A glutamate projects from one helix of the target, a helix-turn-helix domain-containing protein from Corynebacterium, and the starting antibody Fv gathers its CDR-H2 loop around it. The structures and binding outcomes described here all come from calculation, with no affinity measured in the laboratory.

Target sequence: MTAKKSLTTTIPIAAELLGISVSSAYAAVRDGKFPTKVIQIGGRYVIPTKPLLDLIGLDELPTDDEPKAVA

Starting design: VH: EVQLVESGGALVQPGRSLRLSCAASGFTFSDYYMHWVRQAPGKGLEWVSGITARSWVIGYADSVKGRFTISRDNAKNSLYLQVNSLRAEDTALYYCVKEENVSSPDDLDKPDREYWGQGTLVTVSS VL: DIVMTQFPLSLPVTPGEPASISCRSSQSPSPLKPLRFVDWYLQKPGQSPQLLIYLVSKRASGVPDRFSGSGSGTDFTLKISRVEAEDVGVYYCMQGKMPKTFGQGTRLEIK

Predicted complex (target, then binder):
């Protein structure tokens, strides 16, 4: 089954793509030092997928045997 | 309690291969990034390799690229390091390391502890 | 790879006195933003290393408040406000972006 592409992703996913801890990623967001744009919608943070993928040199989010797209 | 038990270290001749293993317990292994760090006798720490929770990102020190392969089996709570083409400079105690993690922004001040195993010794000598 | 250079490499200290250890990176570990991924470790004699400071300045759980970290850009510092006998060992800085790299270590001893 093909995972649906997502326009945004979450901080835990972005942290894993950047190879840093989730705590480091949240700290970077809180300090305004996260390497790509972060958008706050209500009580959660979302990260636009394309700038993040461009930063790390990927065309799409990685998948495993049963990947899930992040809204 | 968190436990990390390394195994597979041995005395081997240059050019040979070993598979190092780390059996993890006491935490949800699939949620944590894992690393191998080595320390040659009487020397400092050297990060060898790391792997993220879903294996999306894997890193190697330049000194081991192309010779070492990190992997994990989340179903078996196990971390591995395949060490090929061993050289004398690979002689070291190899630690399995569990990276800290935070599950939400509300817990940033209380991350889980980083844990180190006791190490498994690899000796490369003719 | 980012090279982390520590100084001094050997640090004899009288108990009760302050100590300071410096670490310099060869380039910012975050090429787009100031560095936030520098950790400090202590390896006490005969033990595995333990995390003291993460994210430049945050103390790990159970670490006494006499330990503090600071820094920006490429320059980072670990300070101990009053050295105690239990603080002896080798201190390492590390940059946490993969591939991770340790400094050479600073051996702190009581003189």
């Amino acid at each position: 089954m093909t995972a649906k592409k997502s326009l945004t992703t979450t901080i835990p996913i972005a942290a894993e793509l950047l190879g840093i801890s989730v705590s480091s990623a949240y700290a970077a967001v809180r300090d305004g030092k996260f390497p790509t744009k972060v958008i706050q919608i209500g009580g959660r943070y979302v990260i636009p997928t394309k700038p993040l993928l461009d930063l790390i040199g990927l065309d799409e989010l990685p998948t495993d045997d049963e990947p899930k797209a992040v809204a | 309690e968190v436990q990390l038990v390394e195994s597979g270290g041995a005395l081997v001749q240059p050019g040979r291969s070993l598979r190092l293993s780390c059996a993890a317990s006491g935490f949800t292994f699939s949620d944590y990034y894992m690393h191998w760090v080595r320390q040659a006798p009487g020397k400092g720490l050297e990060w060898v390799s790391g792997i993220t929770a879903r294996s999306w990102v894997i890193g190697y020190a330049d000194s081991v690229k192309g010779r070492f392969t990190i992997s994990r089996d989340n179903a078996k709570n196990s971390l591995y390091l395949q060490v090929n083409s061993l050289r004398a400079e690979d002689t070291a105690l190899y630690y399995c390391v569990k990276e800290e993690n935070v599950s939400s922004p509300d817990d940033l001040d209380k991350p889980d502890r980083e844990y180190w195993g006791q190490g498994t010794l690899v000796t490369v000598s003719s | 790879d980012i090279v982390m250079t520590q100084f001094p490499l050997s640090l004899p200290v009288t108990p009760g006195e302050p100590a300071s250890i410096s670490c310099r990176s060869s380039q910012s570990p975050s090429p787009l933003k100031p560095l936030r991924f520098v950790d400090w470790y202590l390896q006490k004699p005969g033990q595995s290393p333990q995390l003291l400071i993460y994210l430049v300045s945050k103390r790990a759980s159970g670490v006494p408040d006499r330990f503090s970290g600071s820094g920006s850009g490429t320059d980072f510092t670990l300070k101990i406000s009053r050295v105690e006998a239990e603080d002896v060992g080798v201190y390492y800085c590390m940059q946490g972006k993969m591939p991770k790299t340790f400094g050479q270590g600073t051996r702190l001893e009581i003189k």

Numbering runs sequentially along each chain. Binder residues carry the prefix VH or VL, while unprefixed residues, such as that glutamate, E16, belong to the target. Each round is compared with the working design, the best one so far.

Round 1. VL L55, in CDR-L2, rests against target S24. What does the polar mutation VL L55N do?

Result: Predicted affinity is essentially unchanged, and the working design stays. The asparagine keeps the contact and adds a hydrogen bond to S24, which may only repay the cost of drawing polar groups out of water.

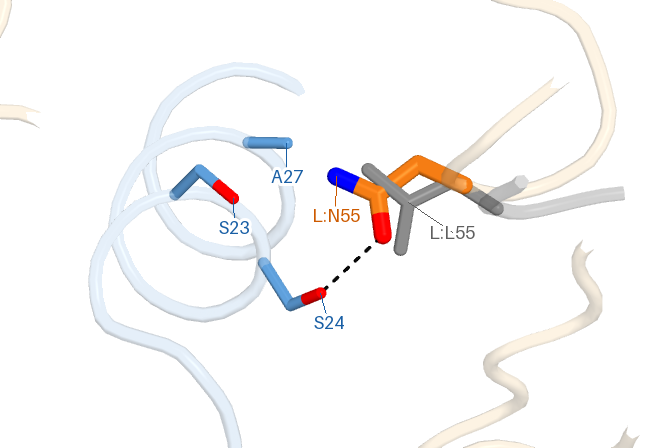
VL L55N is shown near target S23, S24 and A27, with the old side chain gray, the new one orange and target residues blue. Each close-up shows one of several predicted models, with close polar atoms joined by dashes; the text goes by what most predictions agree on, which may be fewer bonds.

Round 2. VH Y33 hydrogen-bonds to the backbone of A15, E16 and I20, and VH L108 lies against Y26 and R30. VL R36 forms a salt bridge with D31, while VL K33 has no lasting contact. What follows from VH Y33N, VH L108F, VL K33L and VL R36K together?

Result: Computed binding holds level, and none is kept. The tyrosine's hydrogen bonds and the salt bridge disappear, but VL L33 gains nonpolar contact with I20 and P35, and VH F108 still meets Y26 and R30. Gains and losses may cancel.

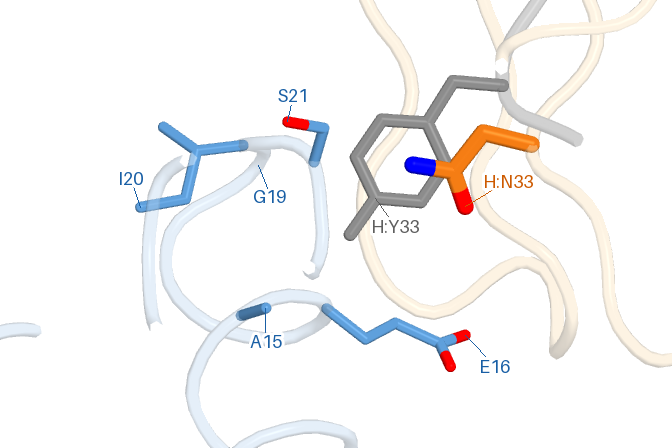
VH Y33N is shown with target A15, E16, G19, I20 and S21.

Round 3. In CDR-H3, VH V102 sits against S23 and VH S104 grazes Y26, while VL V56 makes no regular contact. How do VH V102T, VH S104E and VL V56D fare?

Result: Predicted affinity rises, and all three enter the working design. Threonine is about the size of valine, so it keeps the fit against S23 while adding a hydrogen bond. VH E104 still only grazes Y26, and VL D56 finds no partner. The threonine is a plausible contributor, though its share cannot be separated.

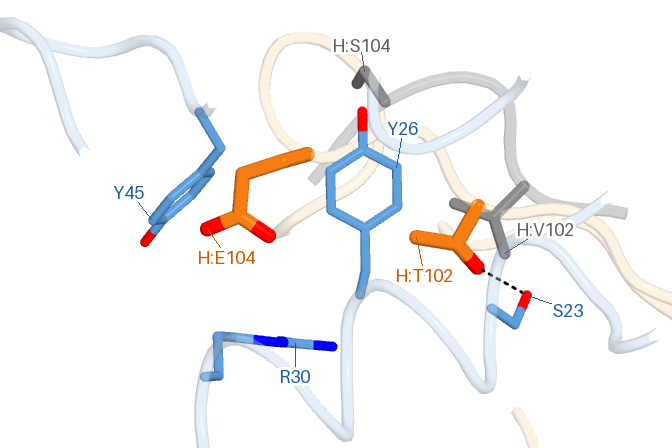
VH V102T and VH S104E appear with target S23, Y26, R30 and Y45.

Round 4. VH G59, in CDR-H2, just brushes A71 at the end of the target chain. What happens when VH G59Y puts a ring there?

Result: The mutation is disfavored by the calculation and is dropped. The tyrosine reaches G19 and A71, but VL K58 loses a salt bridge with D31, and VL K97 loses its hold on L18 and I20. The added bulk probably shifts the binder at the light chain's expense.

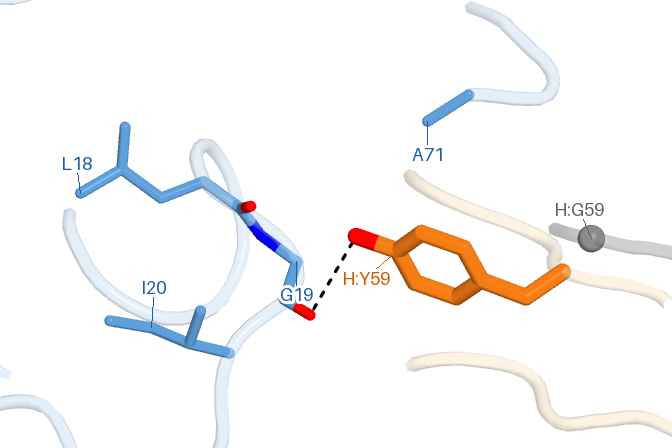
VH G59Y is drawn beside target L18, G19, I20 and A71.

Round 5. VH T102 hydrogen-bonds to S23, the framework residue VL Y54 lies against S23 and S24, and VL K58 touches A27 and pairs with D31. What is the effect of VH T102V, VL Y54P and VL K58P?

Result: Computed binding goes down, so the working design stands. The valine cannot hydrogen-bond to S23, and neither proline holds a contact with the target. A new salt bridge from VH D109 to R30 apparently fails to compensate, and the prolines may also distort CDR-L2.

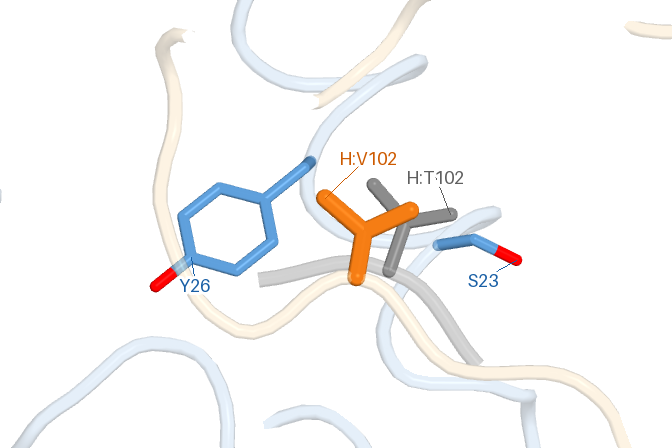
VH T102V is shown next to target S23 and Y26.

Round 6. VH E99 contacts S21, VH T102 bonds to S23, VH E104 skims Y26, and VL D56 has no steady partner. Where do VH E99G, VH T102V, VH E104S and VL D56V lead?

Result: Predicted affinity falls sharply, and the set is discarded. No reliable binding arrangement emerges. This variant is simply the starting design plus VH E99G, which casts suspicion on the glycine: it may loosen the base of CDR-H3 as well as removing the side chain near S21.

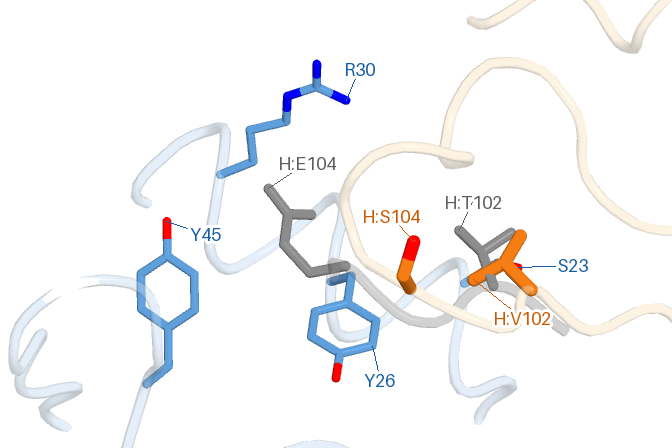
VH T102V and VH E104S are drawn with target S23, Y26, R30 and Y45.

Round 7. VH Y33, in CDR-H1, lies against E16, I20 and S21 and hydrogen-bonds to the target backbone. What does VH Y33N do on its own?

Result: The variant is predicted to bind more weakly and is not kept. Asparagine makes only a glancing contact with I20, and VH A53 loses its backbone hydrogen bond to E16. A short polar side chain seems to replace neither the tyrosine's reach nor its nonpolar surface. The accompanying mutations in round 2 may have masked this cost.

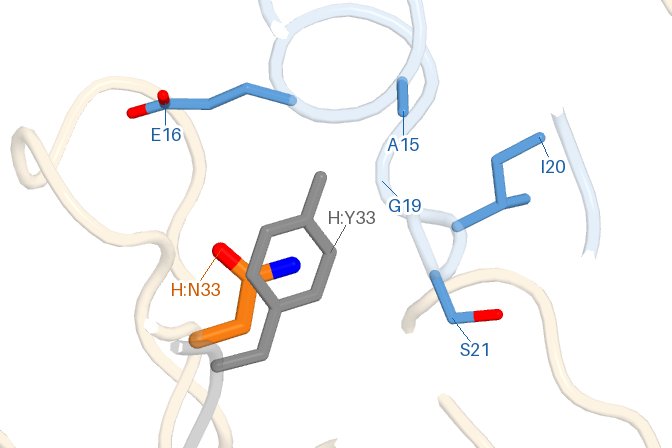
VH Y33N appears among target A15, E16, G19, I20 and S21.

Round 8. VH S55 touches K68, VH E100 brushes S23, VH L108 currently has no stable contact, and VL L35 nestles against A28 and K33. How does the complex respond to VH S55D, VH E100N, VH L108Y and VL L35Q?

Result: The set is strongly disfavored by the calculation and is left behind. The binder's placement is too uncertain to read contacts from. Trading the nonpolar VL L35 for glutamine could be costly, but no single mutation can be blamed.

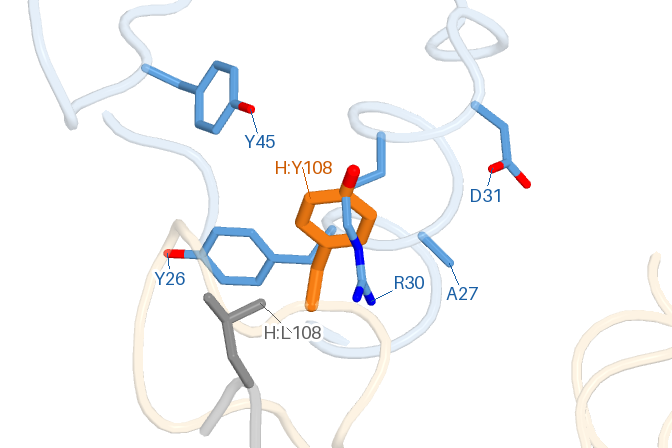
VH L108Y, laid onto the earlier design's pose, is shown with target Y26, A27, R30 and D31.

Round 9. The backbone of VH A53 hydrogen-bonds to E16. What comes of VH A53H?

Result: This mutation alone is predicted to destabilize the complex severely, and the alanine stays. No trustworthy pose remains. A likely explanation is that the histidine ring is too bulky for a loop wrapped so closely around E16.

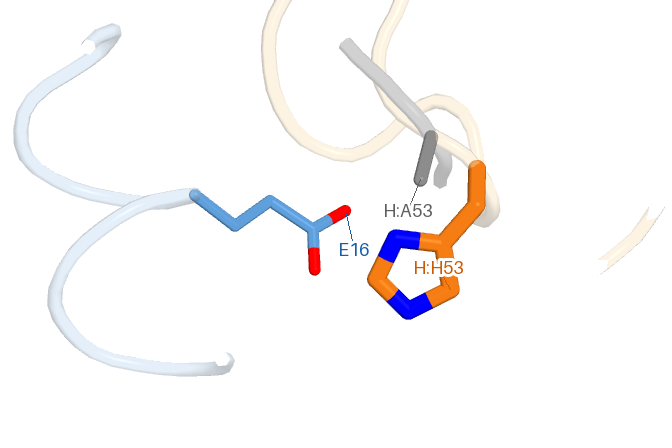
VH A53H is shown beside target E16.

Round 10. Along CDR-H3, VH E99 meets S21, while VH E100 and VH S103 lightly touch S23 and Y26, respectively. What do VH E99N, VH E100L and VH S103F bring?

Result: Computed binding goes down steeply, and the working design is retained. With no dependable pose, the cause is open. Two acidic side chains are lost and greasy bulk arrives near a serine-rich surface, and, as in round 6, VH E99 is among the residues replaced.

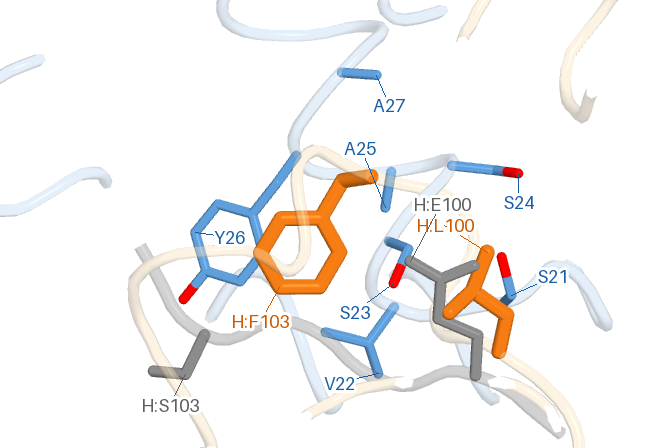
VH S103F and VH E100L, laid onto the earlier design's pose, appear with target S21, S23, S24 and Y26.

Round 11. VH R54 touches I13 and holds E16 by a salt bridge and a backbone hydrogen bond. VH S55 meets K68, VH N101 meets V22, and VL L35 meets A28 and K33. What is the outcome of VH R54I, VH S55D, VH N101M and VL L35W?

Result: The variant is predicted to bind far more weakly and is rejected. It cannot be placed on the target with confidence. Isoleucine cannot supply the charge that paired with E16, a plausible cause, though the other mutations may contribute.

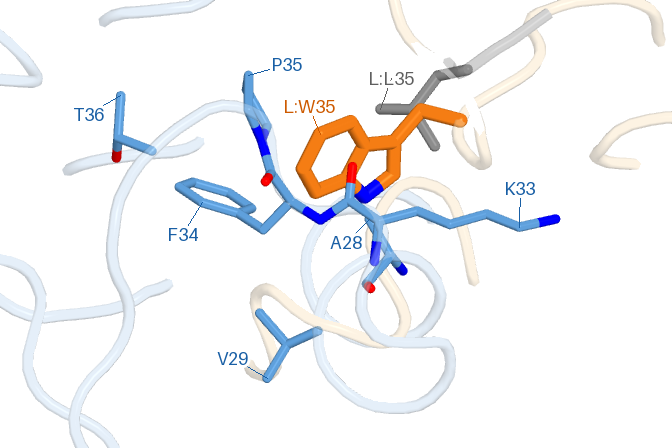
VL L35W, laid onto the earlier design's pose, is drawn with target A28, K33, F34 and P35.

Round 12. VH S55 lies by K68, VH G59 and VH E104 make faint contact with A71 and Y26, and VL F37 rests on I20. How do VH S55Y, VH G59M, VH E104Y and VL F37V compare with the working design?

Result: Predicted affinity falls a long way, and nothing carries forward. The calculation finds no convincing pose. Enlarging two small CDR-H2 residues may crowd the loop, in keeping with round 4, but the effects are not separable.

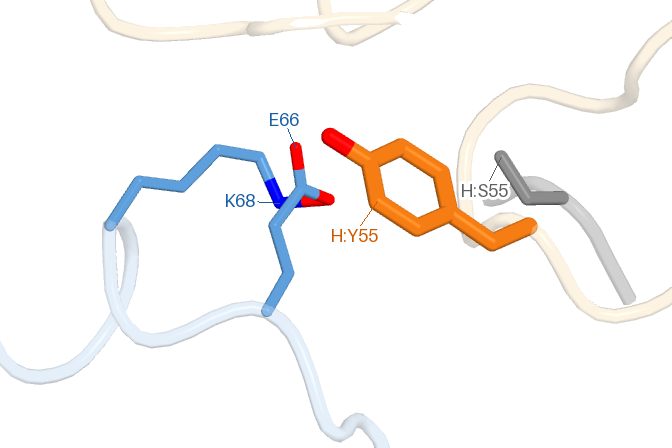
VH S55Y is shown near target E66 and K68.

Round 13. VH Y33 bonds to the backbone of A15, E16 and I20, and VH E100 skims S23. VL L55 touches S24, while VL K97 contacts I20 and bonds to the backbone of L18. What happens with VH Y33L, VH E100D, VL L55D and VL K97L?

Result: Computed binding goes up, and all four join the working design. VH L33 lies against I20, offering a nonpolar surface that asparagine lacked, while the other new side chains touch the target only lightly. In CDR-H2, VH W56 gains a backbone hydrogen bond to E16, VH T52 reaches G19, and VH V57 reaches L17. That loop may be seating better, but with other hydrogen bonds lost, the contacts do not fully explain the gain.

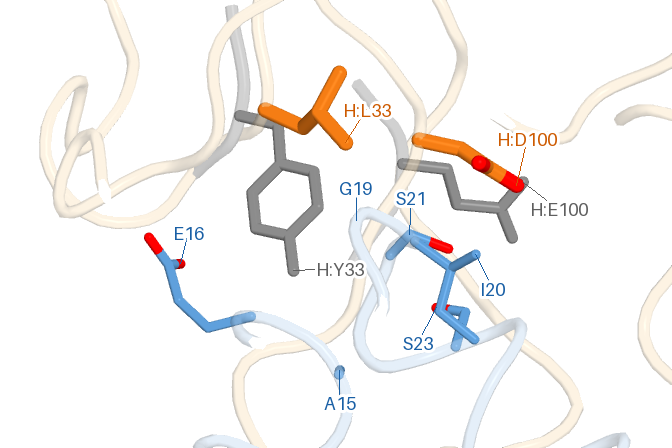
VH Y33L and VH E100D appear with target E16, I20, S21 and S23.

Round 14. VH A53 still offers a backbone hydrogen bond to E16. What does VH A53P do?

Result: The proline is predicted to stabilize the complex and is carried forward. Having no backbone NH, it gives up the hydrogen bond and presses against E16 instead. VH L33 also gains contact with S21, and VH L108 with A27. This compact, rigid residue probably holds the loop in a shape that suits the glutamate.

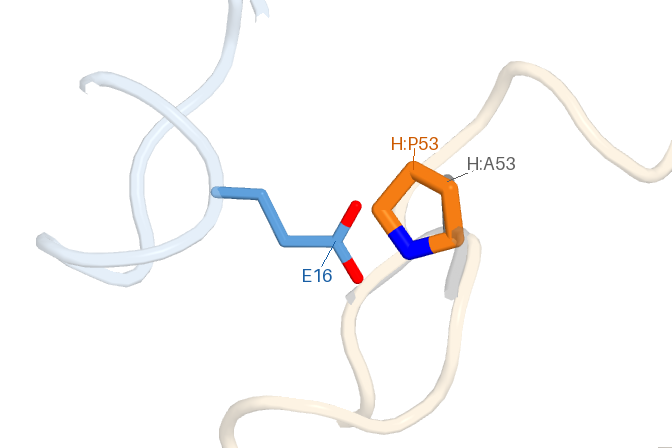
VH A53P is drawn against target E16.

Round 15. VL P34, in CDR-L1, only brushes the target's K33. What is the effect of placing a negative charge there with VL P34E?

Result: The calculation shows no clear preference, so the proline remains. The glutamate makes fuller contact with K33 but forms no salt bridge, and VH W56 loses its backbone hydrogen bond to E16. Opposite charges that do not pair probably offer little.

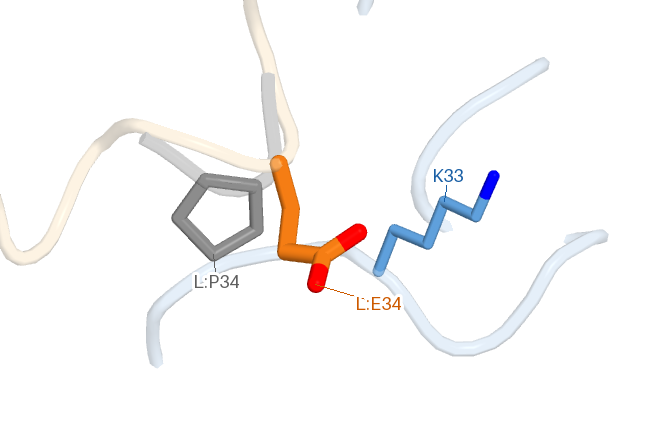
VL P34E is shown with target K33.

Round 16. VH P53 sits against E16. How does a positive charge fare there, with VH P53K?

Result: Predicted affinity falls, and the proline is kept. Lysine touches E16 without forming a salt bridge, while VH T52 loses both its contact and its hydrogen bond with that residue. Taken with alanine, histidine and proline, this suggests that a compact shape matters more here than charge.

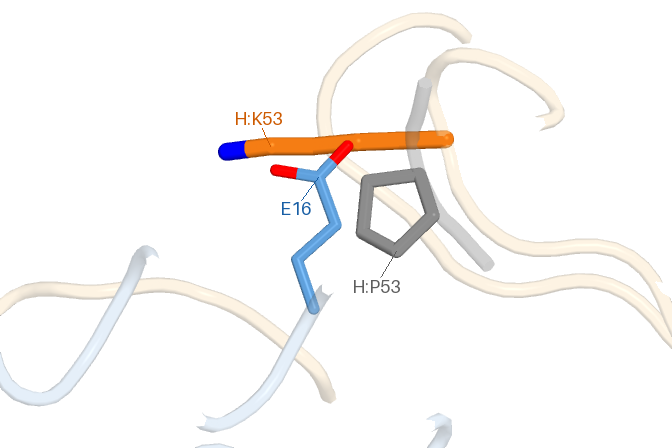
VH P53K is shown next to target E16.

The best design overall is the one from round 14, carrying VH Y33L, A53P, E100D, V102T and S104E, together with VL L55D, V56D and K97L. It is predicted to bind far more tightly than the start, although its modelled interface is only moderately certain.

Final design: VH: EVQLVESGGALVQPGRSLRLSCAASGFTFSDYLMHWVRQAPGKGLEWVSGITPRSWVIGYADSVKGRFTISRDNAKNSLYLQVNSLRAEDTALYYCVKEDNTSEPDDLDKPDREYWGQGTLVTVSS VL: DIVMTQFPLSLPVTPGEPASISCRSSQSPSPLKPLRFVDWYLQKPGQSPQLLIYDDSKRASGVPDRFSGSGSGTDFTLKISRVEAEDVGVYYCMQGLMPKTFGQGTRLEIK

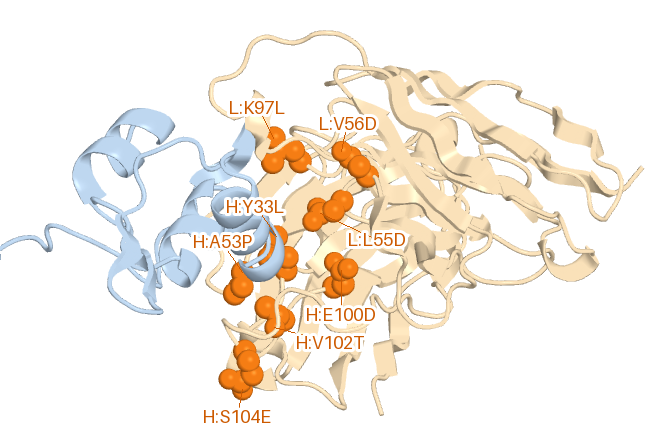
The whole final complex is shown with the target pale blue, the binder pale orange, and side chains that differ from the start as orange spheres.

The predictions favor a binder that cradles E16 with CDR-H2. VH T52 supplies a hydrogen bond, VH R54 a salt bridge, and the backbone of VH R54, S55 and W56 further hydrogen bonds. The best-supported single gain is the compact proline at VH 53. Beside it, VH W56 and VH V57 cover the nonpolar patch of I13, L17 and P62.

Around I20, the models favor nonpolar side chains such as VH L33 and VL L35. Along the helix from V22 to R30, they favor small polar residues near S23, namely VH N101 and VH T102, with VH P105 and VH L108 against Y26. The threonine's hydrogen bond is absent from the final model, so its role remains tentative.

The calculations argue against large side chains at VH 53 and VH 59, and against asparagine alone at VH 33. Replacing VH R54, VH S55, VH E99 or VL L35 also looks risky, although those changes came only in groups. Finally, placing a charge beside an opposite one on the target brings no predicted gain at VH 53 or VL 34, where no salt bridge forms.